Substitutions in a minibinder against a PEBP family protein

The target is a PEBP family protein from Methanomicrobia.

Target sequence: MKPLTVRISVKNLPPQYTCDGNNVSPALEVDGIEENGIASLALMMTDADAPGGGTFPHWLIWNMDVVSIVPENIPKDLTVSFPISAVQGKNAKGEIGYSGPCPPNGQAHRYEIKVYGLDTRLELAPGSEQEDLVKAMQGHVIQFGTTSVVYGR

Starting minibinder sequence: MEKDIKELKKLIEEQMLTGKFSSSSMGIAFMALRVYLKDPNNKEIRELLLMALILFYEEFSEYFKEKGEMTEDEKEILKLAKKLIKELENS

Predicted structure:
């Protein structure tokens, strides 16, 4: 298992990536990908400060193409073919794909973004939930990286 | 040895996937170090130790930011972890 370096260009997330703006996914850089052995990428974004910790998913995406740049504004579809190939799950709001930070007024929350380098593409139905994605990844994680962003209203 | 490696991989993976499963990042880091000391030239063990130390360092650094105060022992453990991470990355 080797680390990945995950970068987002900002530490404080601009409103365009949140419920106070366009609510679209931010772009991400993923460095240190081992060209041998990685068959797909997966990503989970969760609210680290929500009750239950990492069980409040804002974004579940897997079977992503192995890319060093995840473009912004990934379509909110069960399956995606542009700008990258991917499959997406159901977020905490019961919607497919990315749902940006929307903490209670007067609060700032930390959102953790975990990226997994997997040795396979997952046999996991589109629209699956966090627990199913976690189970499907077991035994397949060969690289991992994490970063976090803050957003307050 | 192979059994230890398999168990260590499982624990590290659970930490990556959930962060809350069966063991703390500190406990996993100590297990990885014990396995490493038995066979320090094993490439797979070195990689597992590297990952365990990174997970530990990230969790414990976050604790420091929020609390602002650490014991001297806690400070020394973080210094050692950071130093060992650098050495493992360069070898």
């Amino acid at each position: 298992m080797k680390p990945l370096t995950v970068r987002i260009s900002v530490k404080n997330l601009p409103p365009q990536y949140t419920c106070d703006g366009n609510n679209v996914s931010p772009a991400l850089e993923v460095d240190g990908i081992e060209e041998n052995g990685i068959a797909s990428l997966a990503l989970m974004m969760t609210d680290a400060d929500a009750p239950g910790g990492g069980t409040f998913p804002h974004w579940l995406i897997w079977n992503m193409d192995v890319v060093s740049i995840v473009p912004e504004n990934i379509p909110k579809d069960l399956t995606v073919s542009f700008p990258i190939s991917a499959v997406q799950g159901k977020n905490a709001k019961g919607e497919i794909g990315y749902s940006g930070p929307c903490p209670p007024n007067g609060q700032a929350h930390r959102y953790e973004i975990k990226v997994y380098g997997l040795d396979t593409r997952l046999e996991l139905a589109p629209g699956s939930e966090q627990e199913d994605l976690v189970k499907a990844m077991q035994g397949h994680v060969i690289q991992f990286g994490t970063t976090s962003v803050v957003y307050g209203r | 040895m192979e059994k230890d490696i398999k168990e260590l991989k499982k624990l590290i993976e659970e930490q990556m996937l959930t962060g809350k499963f069966s063991s703390s990042s500190m406990g996993i880091a100590f297990m990885a170090l014990r396995v490493y000391l038995k066979d320090p030239n094993n490439k797979e063990i070195r990689e597992l130790l590297l990952m365990a130390l990174i997970l530990f360092y990230e969790e414990f650094s976050e604790y420091f930011k929020e609390k602002g105060e650490m014991t001297e022992d806690e400070k020394e453990i973080l210094k050692l972890a950071k130093k060992l991470i650098k050495e493992l990355e360069n070898s």

All structures and binding effects described here come from computation rather than measurement.

1. What does L17G/K20N do to the starting design? The variant is predicted to bind much more weakly and is dropped. In the starting binder, Leu17 on helix 1 rests against the target's Tyr116, Val134, Met137 and Gln138, while the binder's loop residue Lys20 has no lasting contact. The variant cannot be placed reliably on the target. Glycine offers no side chain to this largely hydrophobic patch and tends to loosen helices, so L17G is the likelier cause, though it is not tested alone.

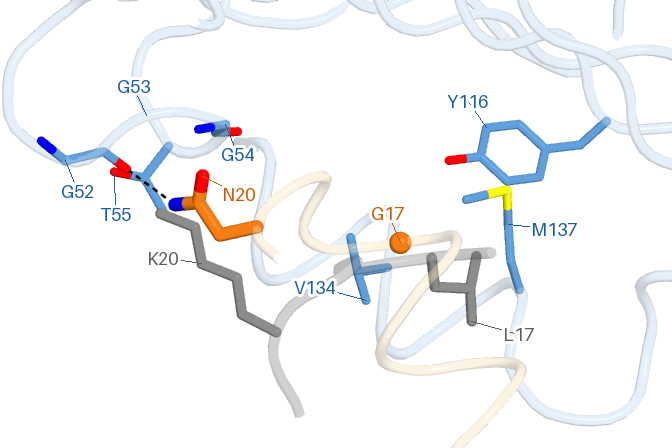
L17G/K20N, with old side chains in gray, new ones in orange and target residues, including Gly54, Tyr116, Val134 and Met137, in blue. The close-ups each come from a single predicted structure, whose polar contacts are dashed; the text follows the consensus of the predictions, so the two can differ.

2. How does K20T/E66K compare with the starting design? Computed binding goes up, making this the best design so far. Neither original residue has a steady partner. Now the binder's Thr20 grazes the target's Gly54, and Lys66, on binder helix 3, forms a salt bridge with the target's Asp49. Replacing a negative charge with a positive one near an aspartate plausibly helps, but the two substitutions cannot be credited separately.

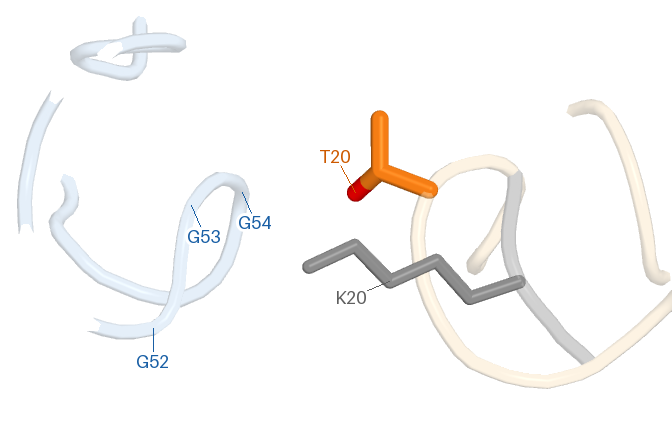
K20T beside the target's Gly52, Gly53 and Gly54.

3. What happens with K9L/L17M/F21L/E58Q? The set is predicted to be tolerated, with little change from the best design so far, and is not kept. The binder's Met17 still meets the target's Tyr116, Val134 and Met137, though not Gln138, suggesting that a flexible hydrophobic side chain can stand in for leucine. Binder positions 9 and 58 lose faint contacts with the target's Met1 and Thr146, and Leu21 brushes the target's Glu112. The binder also shifts, gaining contacts with the target's Pro3, Gly53 and Val141 and losing others with its Met1 and Lys2, so gains may offset losses.

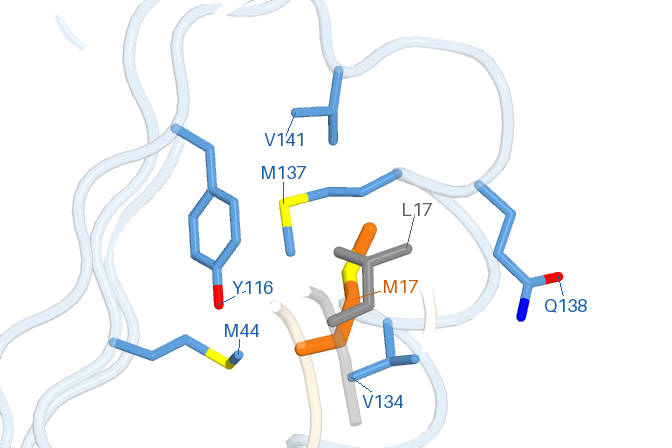
L17M with target residues including Tyr116, Val134, Met137 and Gln138.

4. Does E13M/L50V alter computed binding? It falls sharply, and the variant is set aside. Glu13, on binder helix 1, lies against the target's Met1, Gln138 and Val141 and hydrogen bonds to the backbone of its Gly139, His140 and Val141. Leu50, on binder helix 3, touches the target's Pro3. No dependable arrangement emerges for the variant. Methionine cannot reproduce a carboxylate's hydrogen bonds, which is a likely explanation, although the shorter Val50 may contribute.

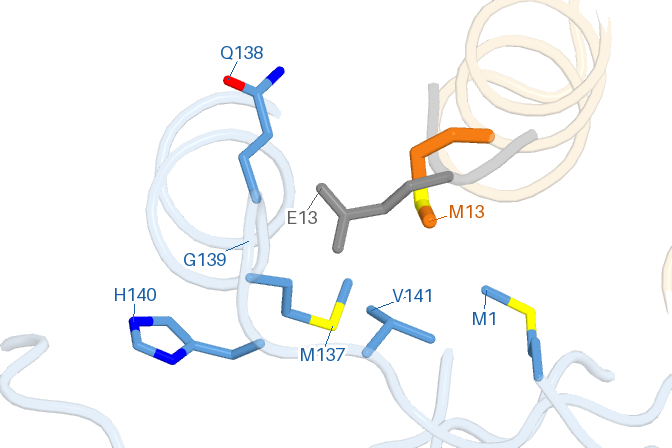
E13M near the target's Met1 and its stretch from Met137 to Val141.

5. How does the calculation treat E14P/M16Q/V35L/S61T? It strongly disfavors the variant, which is discarded. Among these binder residues, only Met16 on helix 1 engages the target, packing against its Met1 and Phe144 and making a backbone hydrogen bond to its Tyr116. With no trustworthy model of the new complex, the cause is open. Polar glutamine may suit those hydrophobic neighbors poorly, and Pro14 may distort helix 1 even from a position that has no target contact.

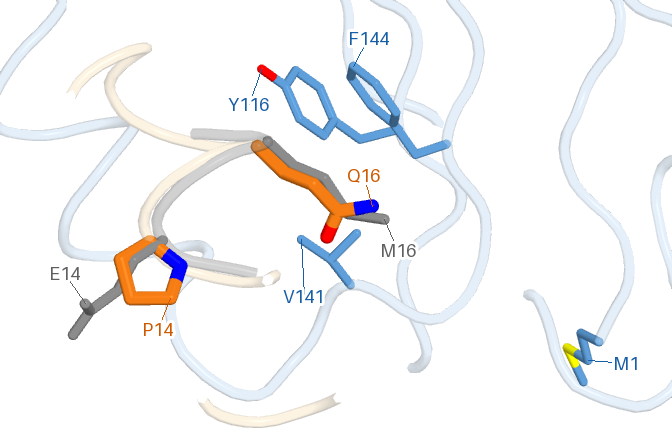
M16Q and E14P with the target's Met1, Tyr116, Val141 and Phe144.

6. What comes of pairing E13M with F21V? This variant underperforms in silico and is not adopted. The binder's Met13 retains contact only with the target's Met1, and the hydrogen bonds to the target's 139–141 loop are gone. Binder position 21 has no steady partner before or after. The binder settles differently: its Gln15, Glu47 and Glu58 find new interactions, while Ile12 and Glu47 lose their packing against the target's Met1 and Lys2, respectively. The new contacts apparently do not make up for what is lost.

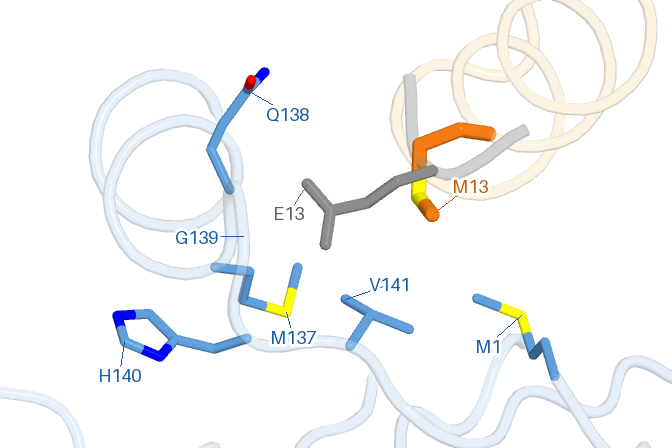
E13M alongside target residues including Met1, Gly139, His140 and Val141.

7. Does I12M/M16L make a difference? Computed binding is essentially unchanged, so the best design so far stands. On binder helix 1, Met12 contacts the target's Met1 as isoleucine does. Leu16 preserves both the packing against the target's Met1 and Phe144 and the backbone hydrogen bond to its Tyr116. Nearby, the binder's Leu17 trades the target's Val134 for Val141. Hydrophobic character seems to matter more than exact shape at positions 12 and 16.

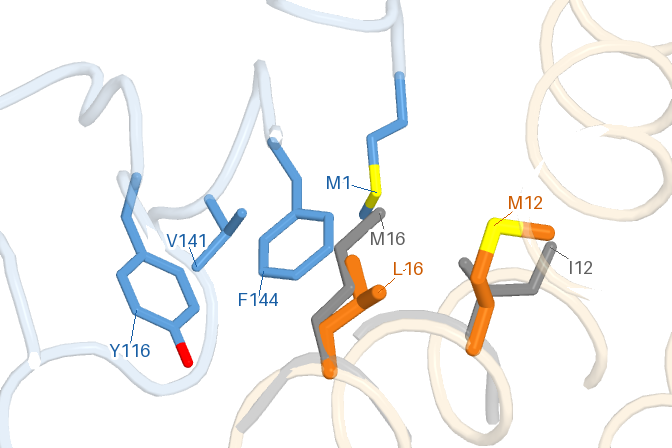
I12M/M16L with the target's Met1, Tyr116, Val141 and Phe144.

8. What is the effect of L17P/E62A? The pair is predicted to be severely damaging and is rejected. It removes the binder's Leu17 from the target patch around Tyr116 and Met137, and the helix 3 residue Glu62 from its contact with the target's Arg110. The variant has no well-defined position on the target. Proline lacks leucine's reach and disrupts helical hydrogen bonding, while alanine offers arginine no opposite charge, so either substitution could be costly.

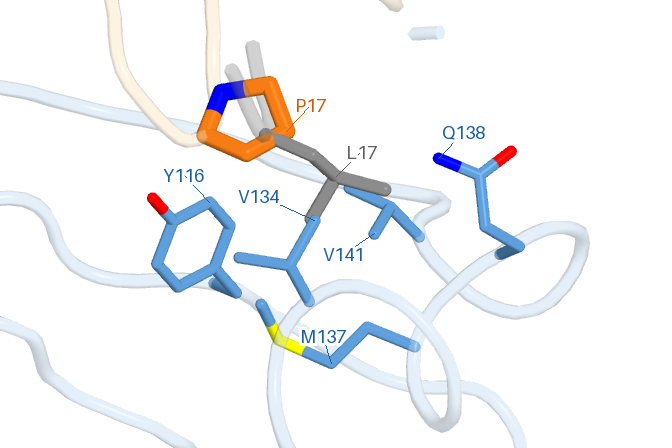
L17P beside the target's Tyr116, Val134, Met137, Gln138 and Val141.

9. How does K9W/E13Y/G19Q/F21N fare? It is predicted to bind far more weakly, and none of it is retained. Beforehand, the binder's Lys9 and Gly19 only skim the target's Met1 and Lys114, and Phe21 has no steady contact, so Glu13 is the main interface residue replaced. The new complex is too uncertain to interpret. A bulky tyrosine probably cannot fit the target's 139–141 loop as glutamate does, though losing a glycine from the binder's own loop could also matter.

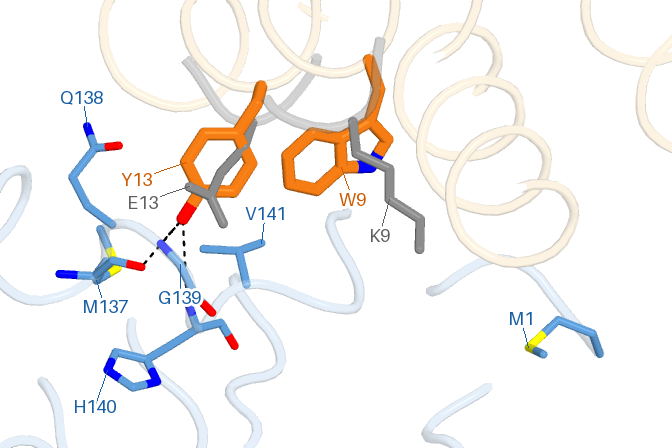
E13Y and K9W near the target's Met1 and Met137 through Val141.

10. Where does T18E/E58D/S61T/K65R leave the design? The calculation favors it, and it becomes the best design so far. On binder helix 1, Glu18 keeps threonine's light touch on the target's Val134 and adds another on its Lys114, where opposite charges might help. On binder helix 3, Asp58 still grazes the target's Thr146, Thr61 has no lasting partner, and Arg65 comes near the target's Arg110, a normally repulsive pairing. These contacts do not clearly explain the gain.

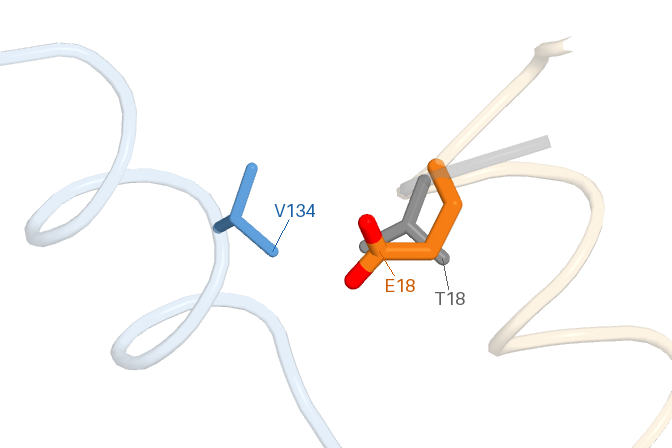
T18E next to the target's Val134.

11. What if helix 1 carries I12Y/E13M/M16R/L17Y? Computed binding drops steeply, and the variant goes no further. The original binder residues together cover the target's Met1, Tyr116, Met137 and Phe144 and hydrogen bond to its 139–141 loop. No credible binding position is found once they are replaced. Losing the carboxylate, putting a charge among hydrophobic groups and adding large rings could each be responsible.

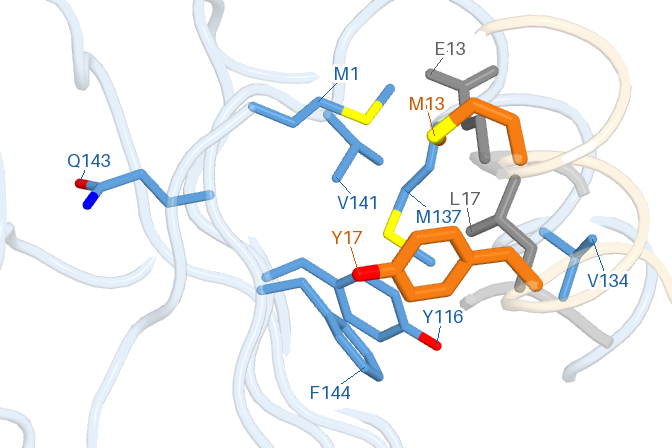
L17Y and E13M, with the variant laid onto the earlier design's pose, among target residues including Met1, Tyr116, Met137 and Val141.

12. How does E13Q/E62Q, which turns two carboxylates into amides, affect the prediction? The variant underperforms by a wide margin in silico and is not kept. The binder's Gln13 still touches the target's Met1 and hydrogen bonds to its Val141 backbone, but loses the bonds to Gly139 and His140 and the packing against Gln138 and Val141. The binder's Gln62 stays against the target's Arg110, with a hydrogen bond replacing a salt bridge. A new backbone hydrogen bond from Glu18 to the target's Lys114 does not compensate. Because size hardly changes, charge or hydrogen bond acceptance probably matters at one or both sites.

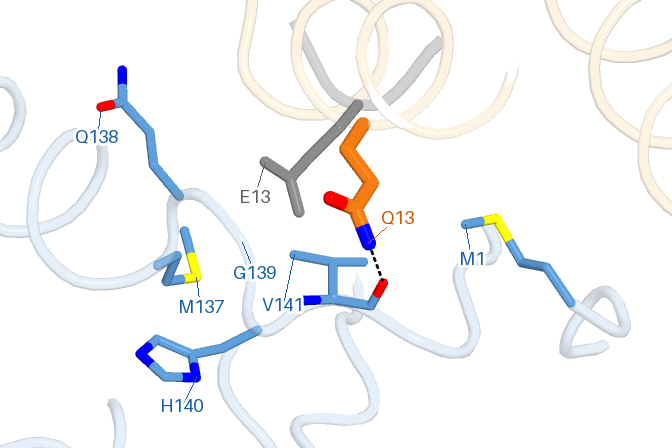
E13Q with target residues including Met1, Gln138, Gly139, His140 and Val141.

13. What follows from F30E/F56L/F60M/A81I? The variant is predicted to bind more tightly and takes over as the best design so far. These binder positions, 30 on helix 2, 56 and 60 on helix 3 and 81 on helix 4, have no steady target contact before or after. Elsewhere, the binder's Glu13 gains packing against the target's Gly139, while its Glu62 loses packing against the target's Arg110 and its Lys66 loses the bridge to the target's Asp49. The contacts leave the result unexplained, although the binder's helices may fit together differently.

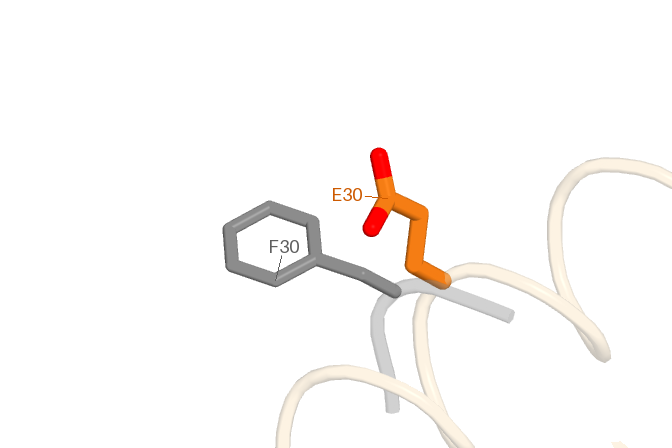
F30E, with no target residue close enough to be drawn.

14. How does the design respond to L17Y/E47L? The calculation heavily disfavors the pair, which is left behind. Before the change, the binder's Leu17 sits against the target's Tyr116, Val134, Met137 and Gln138, and Glu47, on binder helix 3, lies along the target's Lys2. Afterward, the binder cannot be positioned with confidence. Tyrosine may be too large and rigid for a site that accepts leucine or methionine, but removing a negative charge beside Lys2 could hurt as well.

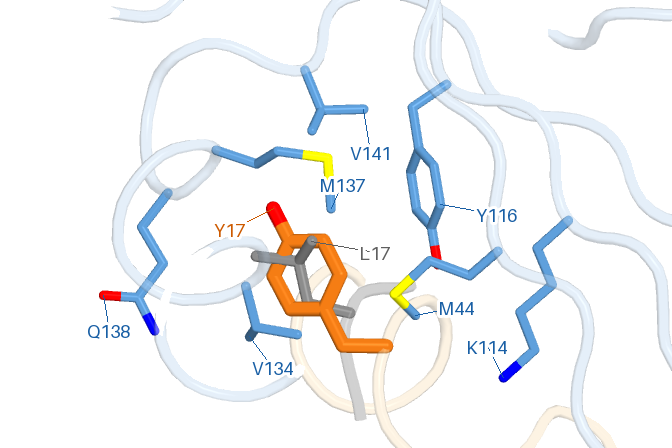
L17Y among target residues including Met44, Tyr116, Val134 and Met137.

15. What does E14A/F21S do? It outperforms the best design so far in silico and is kept. Neither binder position, 14 on helix 1 or 21 in the following loop, holds a target contact before or after, so the interface gives no direct explanation. Alanine may steady the helix, or serine may suit the loop better than phenylalanine.

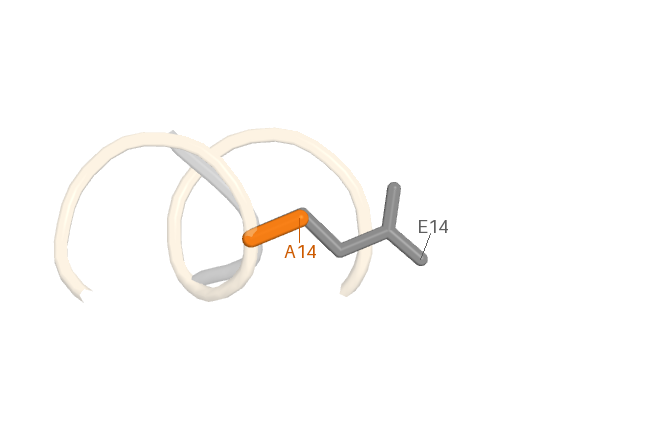
E14A, with no target residue near enough to appear.

That variant is the best overall. It carries E14A/T18E/K20T/F21S/F30E/F56L/E58D/F60M/S61T/K65R/E66K/A81I, has a confidently modelled interface and is predicted to bind much more tightly than the starting design.

Final sequence: MEKDIKELKKLIEAQMLEGTSSSSSMGIAEMALRVYLKDPNNKEIRELLLMALILLYDEMTEYFRKKGEMTEDEKEILKLIKKLIKELENS

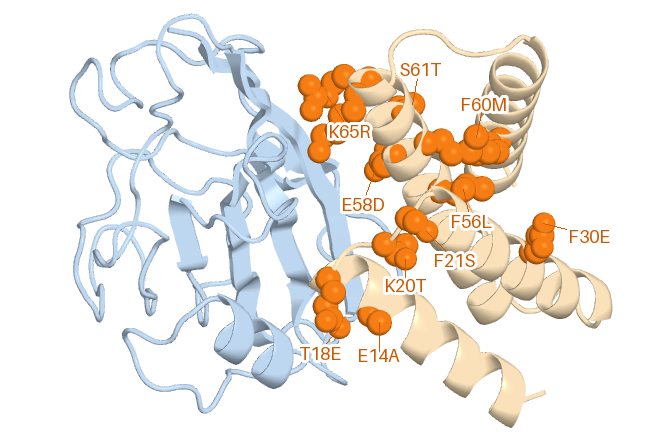
The whole final complex, with the target in pale blue, the binder in pale orange and side chains that differ from the start as orange spheres.

What does this target want from a binder? The predictions favor a helix 1 that presents glutamate at position 13 to the backbone of the target's Gly139, His140 and Val141, and leucine at 17 to the patch around its Tyr116 and Met137, with methionine apparently tolerated there. Binder positions 12 and 16 suit hydrophobic side chains, which between them cover the target's Met1 and Phe144. On binder helix 3, Leu50, Met51, Ile54 and Leu55 extend that surface over the target's Pro3 and Phe144, although alternatives there are scarcely explored.

Around this core, the favored design pairs its Glu47 with the target's Lys2, its Glu62 with Arg110 and its Arg65 with Asp49, though Glu62 and Arg65 each also lie near a like charge. Its Glu18 rests on the target's Val134, and its Lys66 hydrogen bonds to the target's Ala48 backbone. The predictions disfavor variants that replace Glu13 or Glu62, put glycine, proline or tyrosine at 17, make 16 polar or charged, or add proline to helix 1, though each of these lessons is inferred from combined substitutions. Every computed gain comes from keeping the core residues and changing positions at the rim of the interface or away from it.